# Mutating a nanobody at its interface with a Halanaerobium UPF0122 protein

The starting design was a nanobody (VHH) modelled against a helical surface of the UPF0122 protein DER71_101219 from Halanaerobium.

Target: MLNKTLKISMLFDFYGNLLTKKQQSIVESYFYNDLSLAEIAENIGISRQGVYDHLQRSEKSLEEYEEKLGLVKKYKDLRNNINQLEEILRNDEMLNNNNREEVMDKLEYIKSIL

Starting nanobody: QVQLQESGGGLVQAGGSLRLSCAASGYTVSSRPNGWYRQAPGKEREFVAAISPSGNTVYADSVKGRFTISRDNAKNTVYLQMNSLKPEDTAVYYCAALFLISRSGKNYWGQGTQVTVSS

Computed backbone of the complex, before any changes:
């Protein structure tokens, strides 16, 4: 079962600046500082339901930003390609014309998605 | 090096329209997301709109239905068409190249262009 907290924290790392400052504060309090809905509500002077509603709207916005902008997917694709390149370089065999071309293809792909 | 130059700001009556331009150099506008932000006097800079390499768009709630972000790949330029302008849209508008939005990523900013909407 995928942990919702980990998913939202990743999205917030990439897209937090696209949220309003109020949304950023509430998301940080809940997901990074482990405050309860009641604690956040007391701190910012709104109802517990109001905090929950802000969190739900923020989560929906973060998911929409990833759906449309794809920065998390791009980061994961980049990391996977770097890992594959590292595996090629770690092999005991010396580089040859085939290995060289594969390395260059991976580098060019990384450049294209940056 | 990445450089962004905004233009197209000015004074406009409420209900009017403006089109902002952002000429980019040092990268290709279709290779990563580009966005617009704005900063009104006494307020923090806020997100307005962004466009992805594939052409998908996102907008802040305050501008949905009124503003349109687009780009011209041949001119390496990003645009913000602003319709139905309101006095609360008055701000300095900044173009941004969004290489990585958070943490260790860098956003590149232009110098900004003033938009003033009179009532």
């Amino acid at each position: 079962m995928l942990n919702k907290t980990l998913k939202i924290s990743m999205l917030f790392d990439f897209y937090g600046n696209l949220l309003t400052k109020k949304q950023q504060s509430i998301v940080e309090s809940y997901f990074y500082n482990d405050l309860s809905l009641a604690e956040i509500a007391e701190n910012i002077g709104i109802s517990r339901q109001g905090v929950y509603d802000h969190l739900q709207r923020s989560e929906k916005s973060l998911e929409e930003y990833e759906e449309k902008l794809g920065l998390v997917k791009k980061y994961k694709d980049l990391r996977n390609n770097i890992n594959q390149l590292e595996e090629i370089l770690r092999n005991d065999e010396m580089l040859n014309n085939n290995n060289r071309e594969e390395v260059m293809d991976k580098l060019e792909y990384i450049k294209s998605i940056l | 090096q990445v450089q962004l130059q905004e233009s197209g700001g000015g004074l406009v009556q409420a209900g009017g329209s403006l089109r902002l331009s952002c000429a980019a150099s040092g990268y290709t506008v279709s290779s990563r997301p580009n966005g617009w932000y704005r900063q009104a006097p006494g307020k923090e800079r806020e997100f307005v709109a962004a466009i992805s390499p594939s052409g998908n768009t996102v907008y802040a709630d305050s501008v949905k239905g009124r503003f349109t972000i687009s780009r011209d790949n041949a001119k390496n330029t990003v645009y913000l068409q602003m319709n139905s302008l309101k006095p609360e849209d008055t701000a300095v508008y900044y173009c941004a190249a969004l290489f990585l939005i958070s943490r260790s990523g860098k956003n590149y900013w232009g110098q900004g262009t003033q938009v003033t909407v009179s009532s």

All structures and effects on binding described here came from computational prediction, not from experiments. Numbering is sequential along each chain rather than by an antibody scheme.

The binder's CDR2 lay over target Tyr65, Lys68 and Leu69, using Ala50, Ser52, Asn56 and Val58. In CDR1, Pro33 rested on target Leu71, and the Ser31 backbone hydrogen-bonded to target Lys74. From the framework, Phe47 met target Leu18 and Glu44 formed a salt bridge with target Lys21. Each mutant was compared with the parent sequence, meaning the best design up to that point.

## 1. Val58 to Asn

Binder Val58, in CDR2, sat against target Tyr65, Lys68 and Leu69. The mutant ranked far lower, and could not be placed on the target with confidence. A polar amide was probably a poor substitute on this greasy patch, where it would shed water without good hydrogen-bond partners.

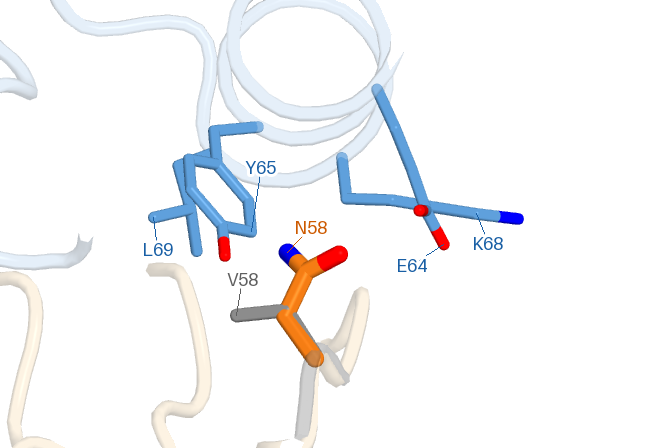
Val58 to Asn laid onto the parent's pose, with the old side chain gray, the new one orange, and target Glu64, Tyr65, Lys68 and Leu69 blue. The close-ups each come from a single predicted structure, whose polar contacts are dashed; the text goes by what most predictions agree on, which may be fewer bonds.

## 2. Ser54 to Asp

Ser54, in the binder's CDR2, had no consistent contact with the target. Aspartate was predicted to be helpful and joined the parent sequence. It made no lasting contact either, so the contacts did not explain the gain, though longer-range attraction to target lysines may have contributed.

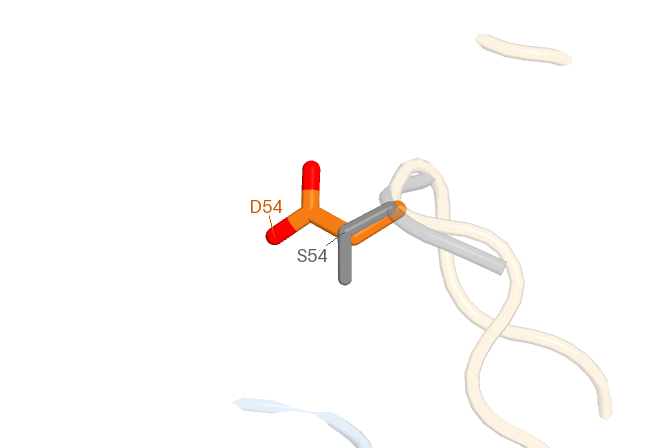
Ser54 to Asp, with no target residue near enough to draw.

## 3. Ser52 to Glu

The binder's Ser52, also in CDR2, lay against target Leu69. Glutamate was predicted to destabilize the complex severely. No reliable binding arrangement emerged, plausibly because a long, charged side chain could not fit beside the leucine.

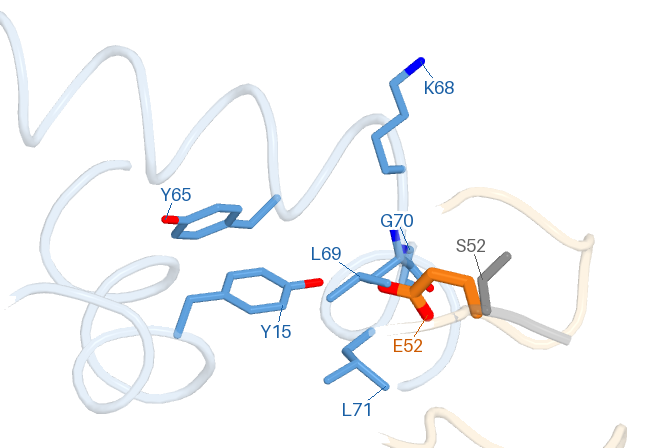
Ser52 to Glu laid onto the parent's pose, near target Tyr65, Lys68, Leu69 and Leu71.

## 4. Val58 to Ile

This mutation added a carbon to the binder valine covering target Tyr65, Lys68 and Leu69. It was predicted to be harmless, with no real gain, so valine stayed. Isoleucine kept the same partners, and binder Pro33 also reached target Leu69. The patch seemed to accept either beta-branched hydrophobic residue.

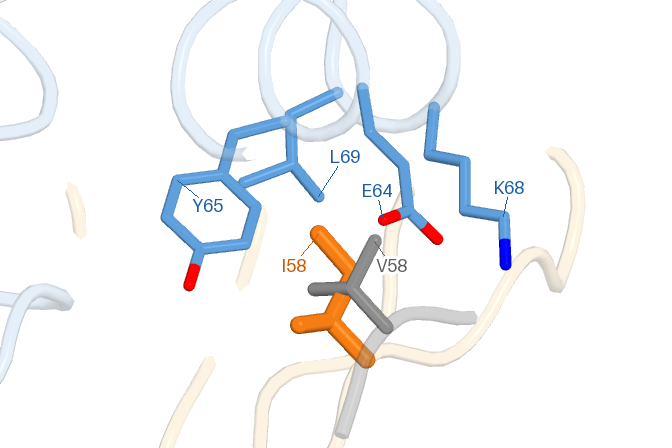
Val58 to Ile, with target Glu64, Tyr65, Lys68 and Leu69.

## 5. Ser52 to Thr

Threonine added a methyl group where binder Ser52 touched target Leu69. The mutant was predicted to bind more weakly. Thr52 still met Leu69, and polar contacts with target Asn17 and Glu28 appeared elsewhere, but binder Leu100 left target Lys74. Together with the glutamate result, this suggested little spare room at position 52.

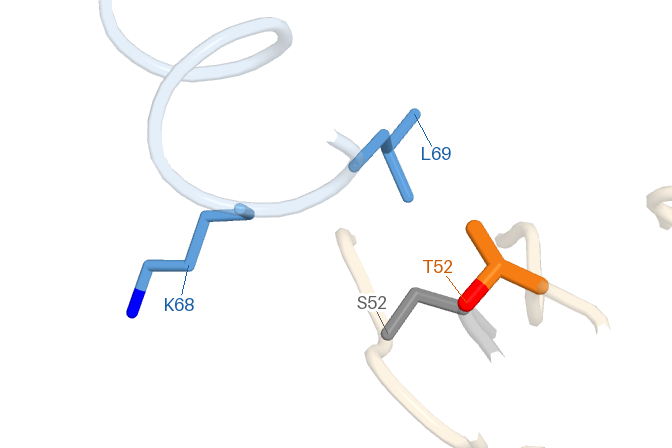
Ser52 to Thr, beside target Lys68 and Leu69.

## 6. Arg103 to Tyr

Arg103, in the binder's CDR3, formed a salt bridge with target Asp13. The tyrosine mutant ranked about level with the parent sequence and was not kept. Its ring only grazed Asp13, implying that the bridge had been worth little, as is common for ion pairs exposed to water.

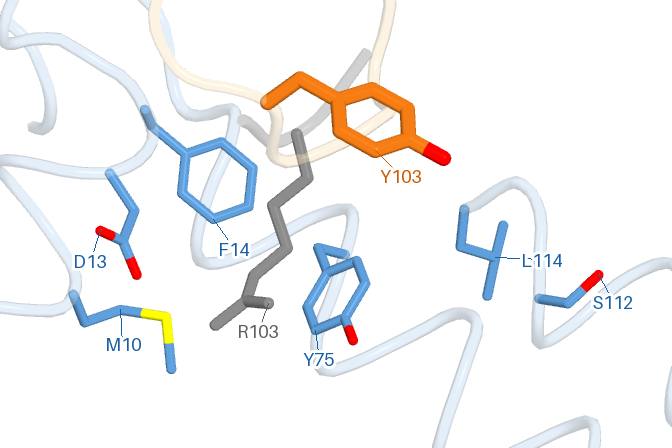
Arg103 to Tyr, with target Asp13, Phe14 and Tyr75 among its neighbours.

## 7. Pro33 to Leu

Binder Pro33, in CDR1, rested on target Leu71. Leucine was predicted to stabilize the complex and was carried forward. It still touched Leu71, but the nanobody shifted: its Asp54 formed a salt bridge with target Lys74, and its Tyr37 hydrogen-bonded to the backbone of target Asn17. Binder Ser52, Asn56 and Leu100 lost their packing against target Leu69, Lys68 and Lys74, respectively. The gain may have come from the larger hydrophobic side chain, the new seating, or both.

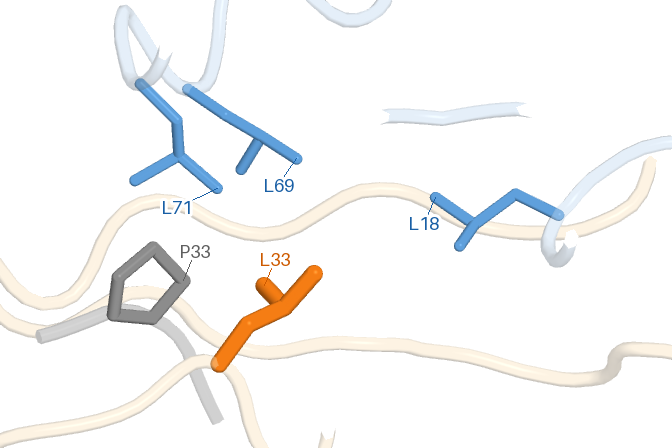
Pro33 to Leu, facing target Leu18, Leu69 and Leu71.

## 8. Ile101 to Val

In CDR3, binder Ile101 contacted target Phe14, Tyr75 and Leu114. Shortening it left the ranking essentially unchanged, and isoleucine remained. Valine held no persistent target contact, so that packing was apparently dispensable in this parent sequence.

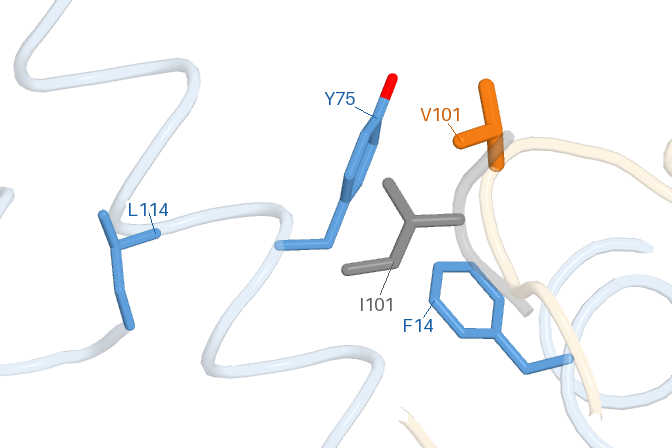
Ile101 to Val, with target Phe14, Tyr75 and Leu114.

## 9. Asp54 to Pro

Binder Asp54 was now paired with target Lys74. Proline was predicted to be harmful. It found no steady partner, and binder Leu100 came off target Leu71, although binder Leu33 picked up target Leu69. Losing the negative charge was a likely cause, and proline may also have strained the loop.

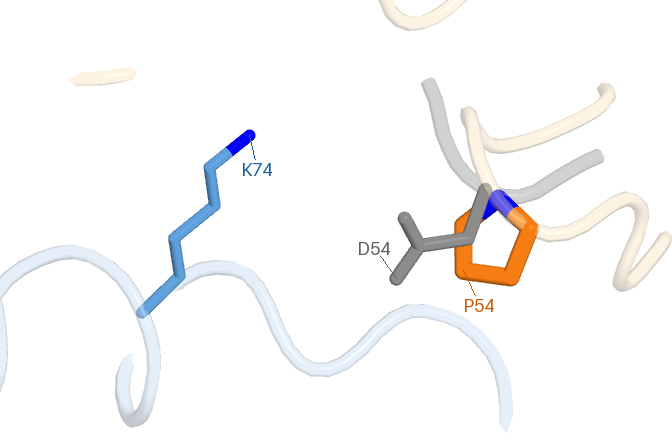
Asp54 to Pro, near target Lys74.

## 10. Leu100 to Pro

Leu100, in the binder's CDR3, leaned on target Phe14 and Leu71. The proline mutant was predicted to bind more tightly and became the parent sequence. Pro100 lay against target Asp13 and Phe14, while binder Ser52, Pro53 and Ile101 gained contacts with target Leu69, Leu71 and Phe12, respectively. Binder Tyr37 stopped packing against target Asn17, and Ile101 left target Leu114. Proline restricts the backbone, and here it may have held CDR3 in a shape that suited the target helix.

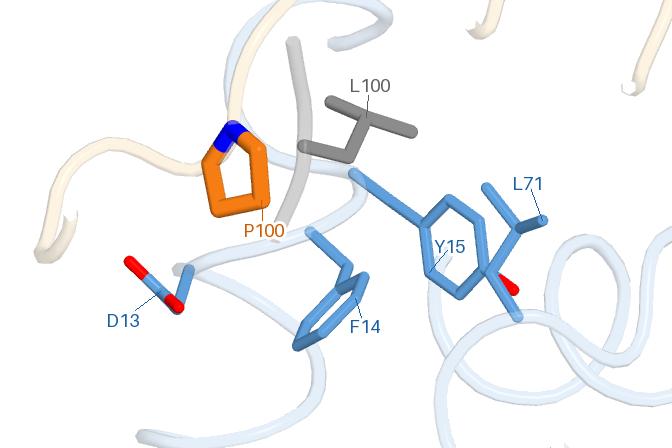
Leu100 to Pro, with target Asp13, Phe14, Tyr15 and Leu71.

## 11. Ser102 to Arg

Binder Ser102, in CDR3, hydrogen-bonded to target Asp13 through both backbone and side chain. Arginine was predicted to be neutral and was not adopted. It preserved the backbone bond and lay along target Asp13 and Tyr32, perhaps offsetting the lost hydroxyl.

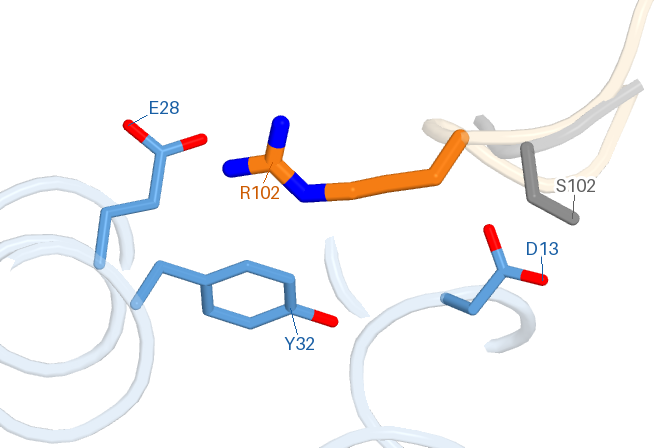
Ser102 to Arg, with target Asp13, Glu28 and Tyr32.

## 12. Phe99 to Ile

The binder's Phe99, in CDR3, only brushed target Asn17. The mutant ranked about the same, so phenylalanine stayed. Ile99 hydrogen-bonded to Asn17 through its backbone, and neither side chain appeared to matter much to the interface.

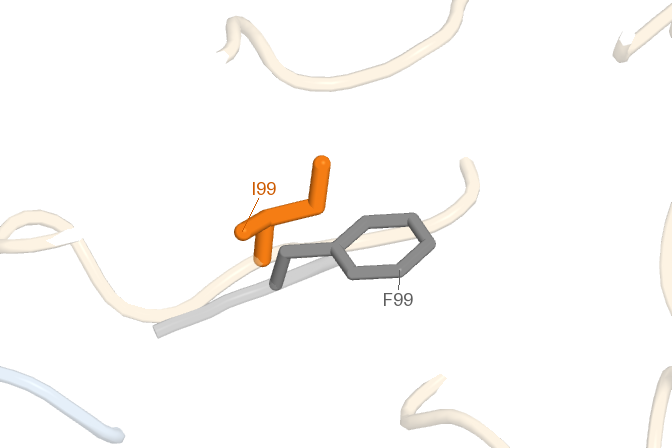
Phe99 to Ile, with no target residue within drawing distance.

## 13. Asn56 to Glu

Binder Asn56, in CDR2, touched target Leu69. Predicted binding hardly moved, and the mutation was not retained. Glu56 kept that contact and formed a salt bridge with target Lys68, while binder Lys64 no longer sat close to that like charge. The cost of desolvating the new pair may have cancelled these apparent benefits.

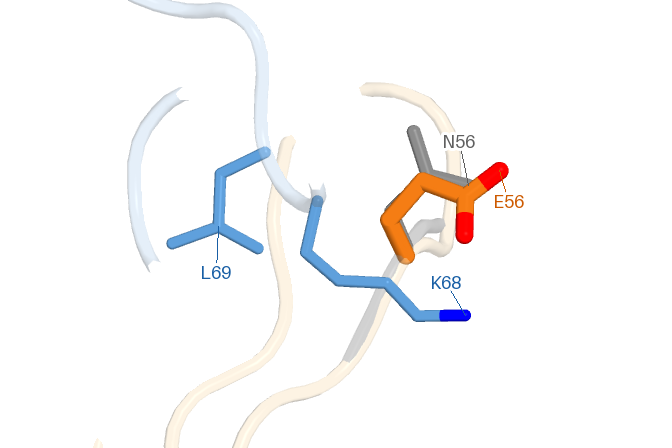
Asn56 to Glu, beside target Lys68 and Leu69.

## 14. Thr57 to Val

Thr57, in the binder's CDR2, made only glancing contact with target Lys68 and Leu69. Valine was predicted to be harmless but no better, leaving the parent sequence unchanged. It was just as peripheral, which probably explained the tolerance, although binder Pro53 lost contact with target Leu71.

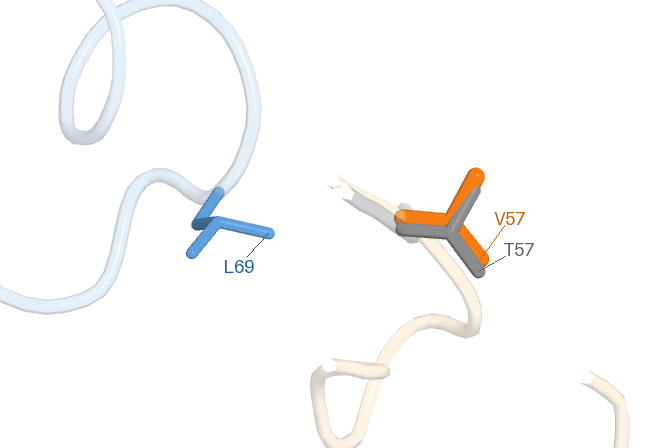
Thr57 to Val, near target Leu69.

## 15. Val58 to Met

Methionine replaced binder Val58 on target Tyr65, Lys68 and Leu69. The mutant ranked lower. Met58 kept those partners and even reached target Leu18, so lost contacts were not the explanation. A long, flexible chain may have been costlier to fix in place than compact valine or isoleucine.

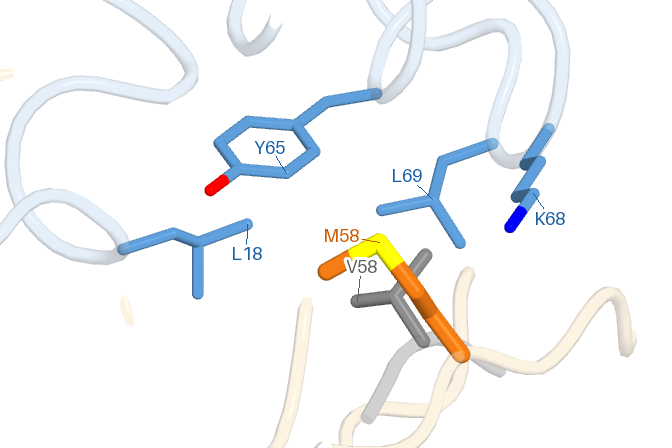
Val58 to Met, with target Leu18, Tyr65, Lys68 and Leu69.

## 16. Asp54 to Glu

This mutation lengthened binder Asp54, the salt-bridge partner of target Lys74. The complex was predicted to be about as stable, and aspartate stayed. Glutamate maintained the bridge, though binder Pro53 slipped off target Leu71. Charge seemed to matter more than length here.

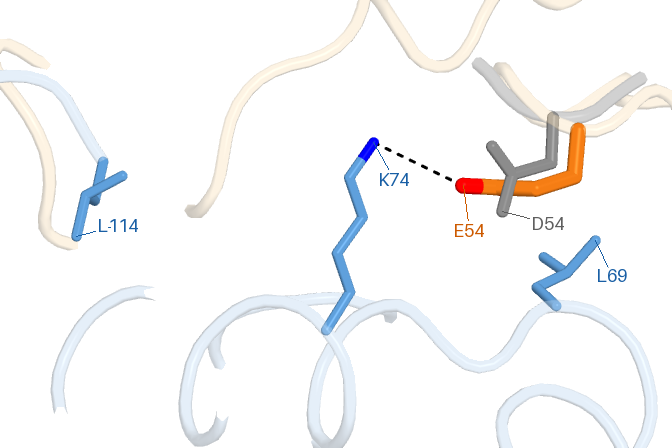
Asp54 to Glu, with target Leu69, Lys74 and Leu114.

## 17. Pro53 to Met

Binder Pro53, in CDR2, sat on target Leu71. Methionine made no clear difference to the ranking and was not kept. It touched the same leucine, suggesting that either nonpolar side chain could serve.

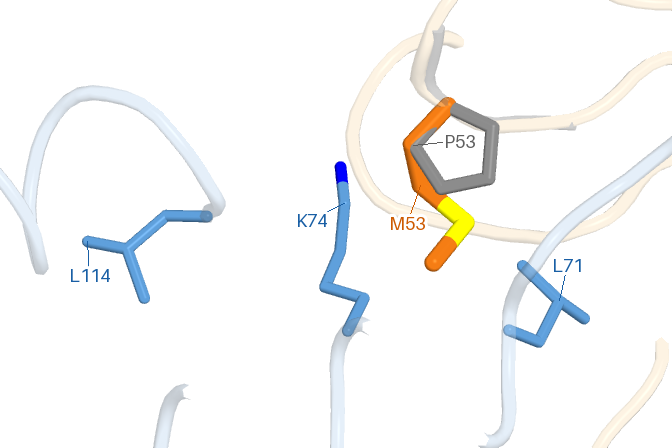
Pro53 to Met, with target Leu71, Lys74 and Leu114.

## The best design and what the target favors

The best design came from mutant 10 and combined Ser54 to Asp, Pro33 to Leu and Leu100 to Pro. It ranked far higher than the start, and its interface was predicted with confidence.

Final nanobody: QVQLQESGGGLVQAGGSLRLSCAASGYTVSSRLNGWYRQAPGKEREFVAAISPDGNTVYADSVKGRFTISRDNAKNTVYLQMNSLKPEDTAVYYCAALFPISRSGKNYWGQGTQVTVSS

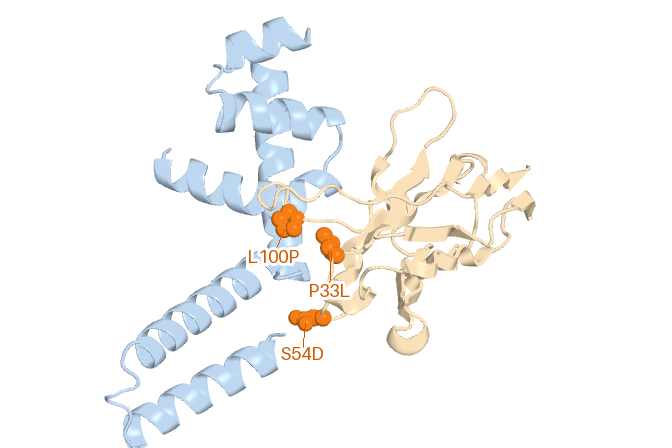
The final complex, with the target pale blue, the binder pale orange and side chains that differ from the start as orange spheres.

The predictions favored well-fitted hydrophobic cover for target Leu18, Tyr65, Leu69 and Leu71. On the binder, that meant valine or isoleucine at 58, leucine at 33 and a small serine at 52, alongside the untested Phe47. They also favored an acidic residue at binder position 54, facing target Lys74. In CDR3, they preferred proline at 100 against target Asp13 and Phe14, with the backbone of binder residues 101 and 102 hydrogen-bonding to Asp13. Binder positions 53, 56, 57, 99, 101, 102 and 103 each tolerated the one substitution tried.

The predictions argued against asparagine or methionine at binder position 58, larger residues at 52, and proline in place of the acid at 54. An added salt bridge or packing contact was not by itself a sign of tighter predicted binding.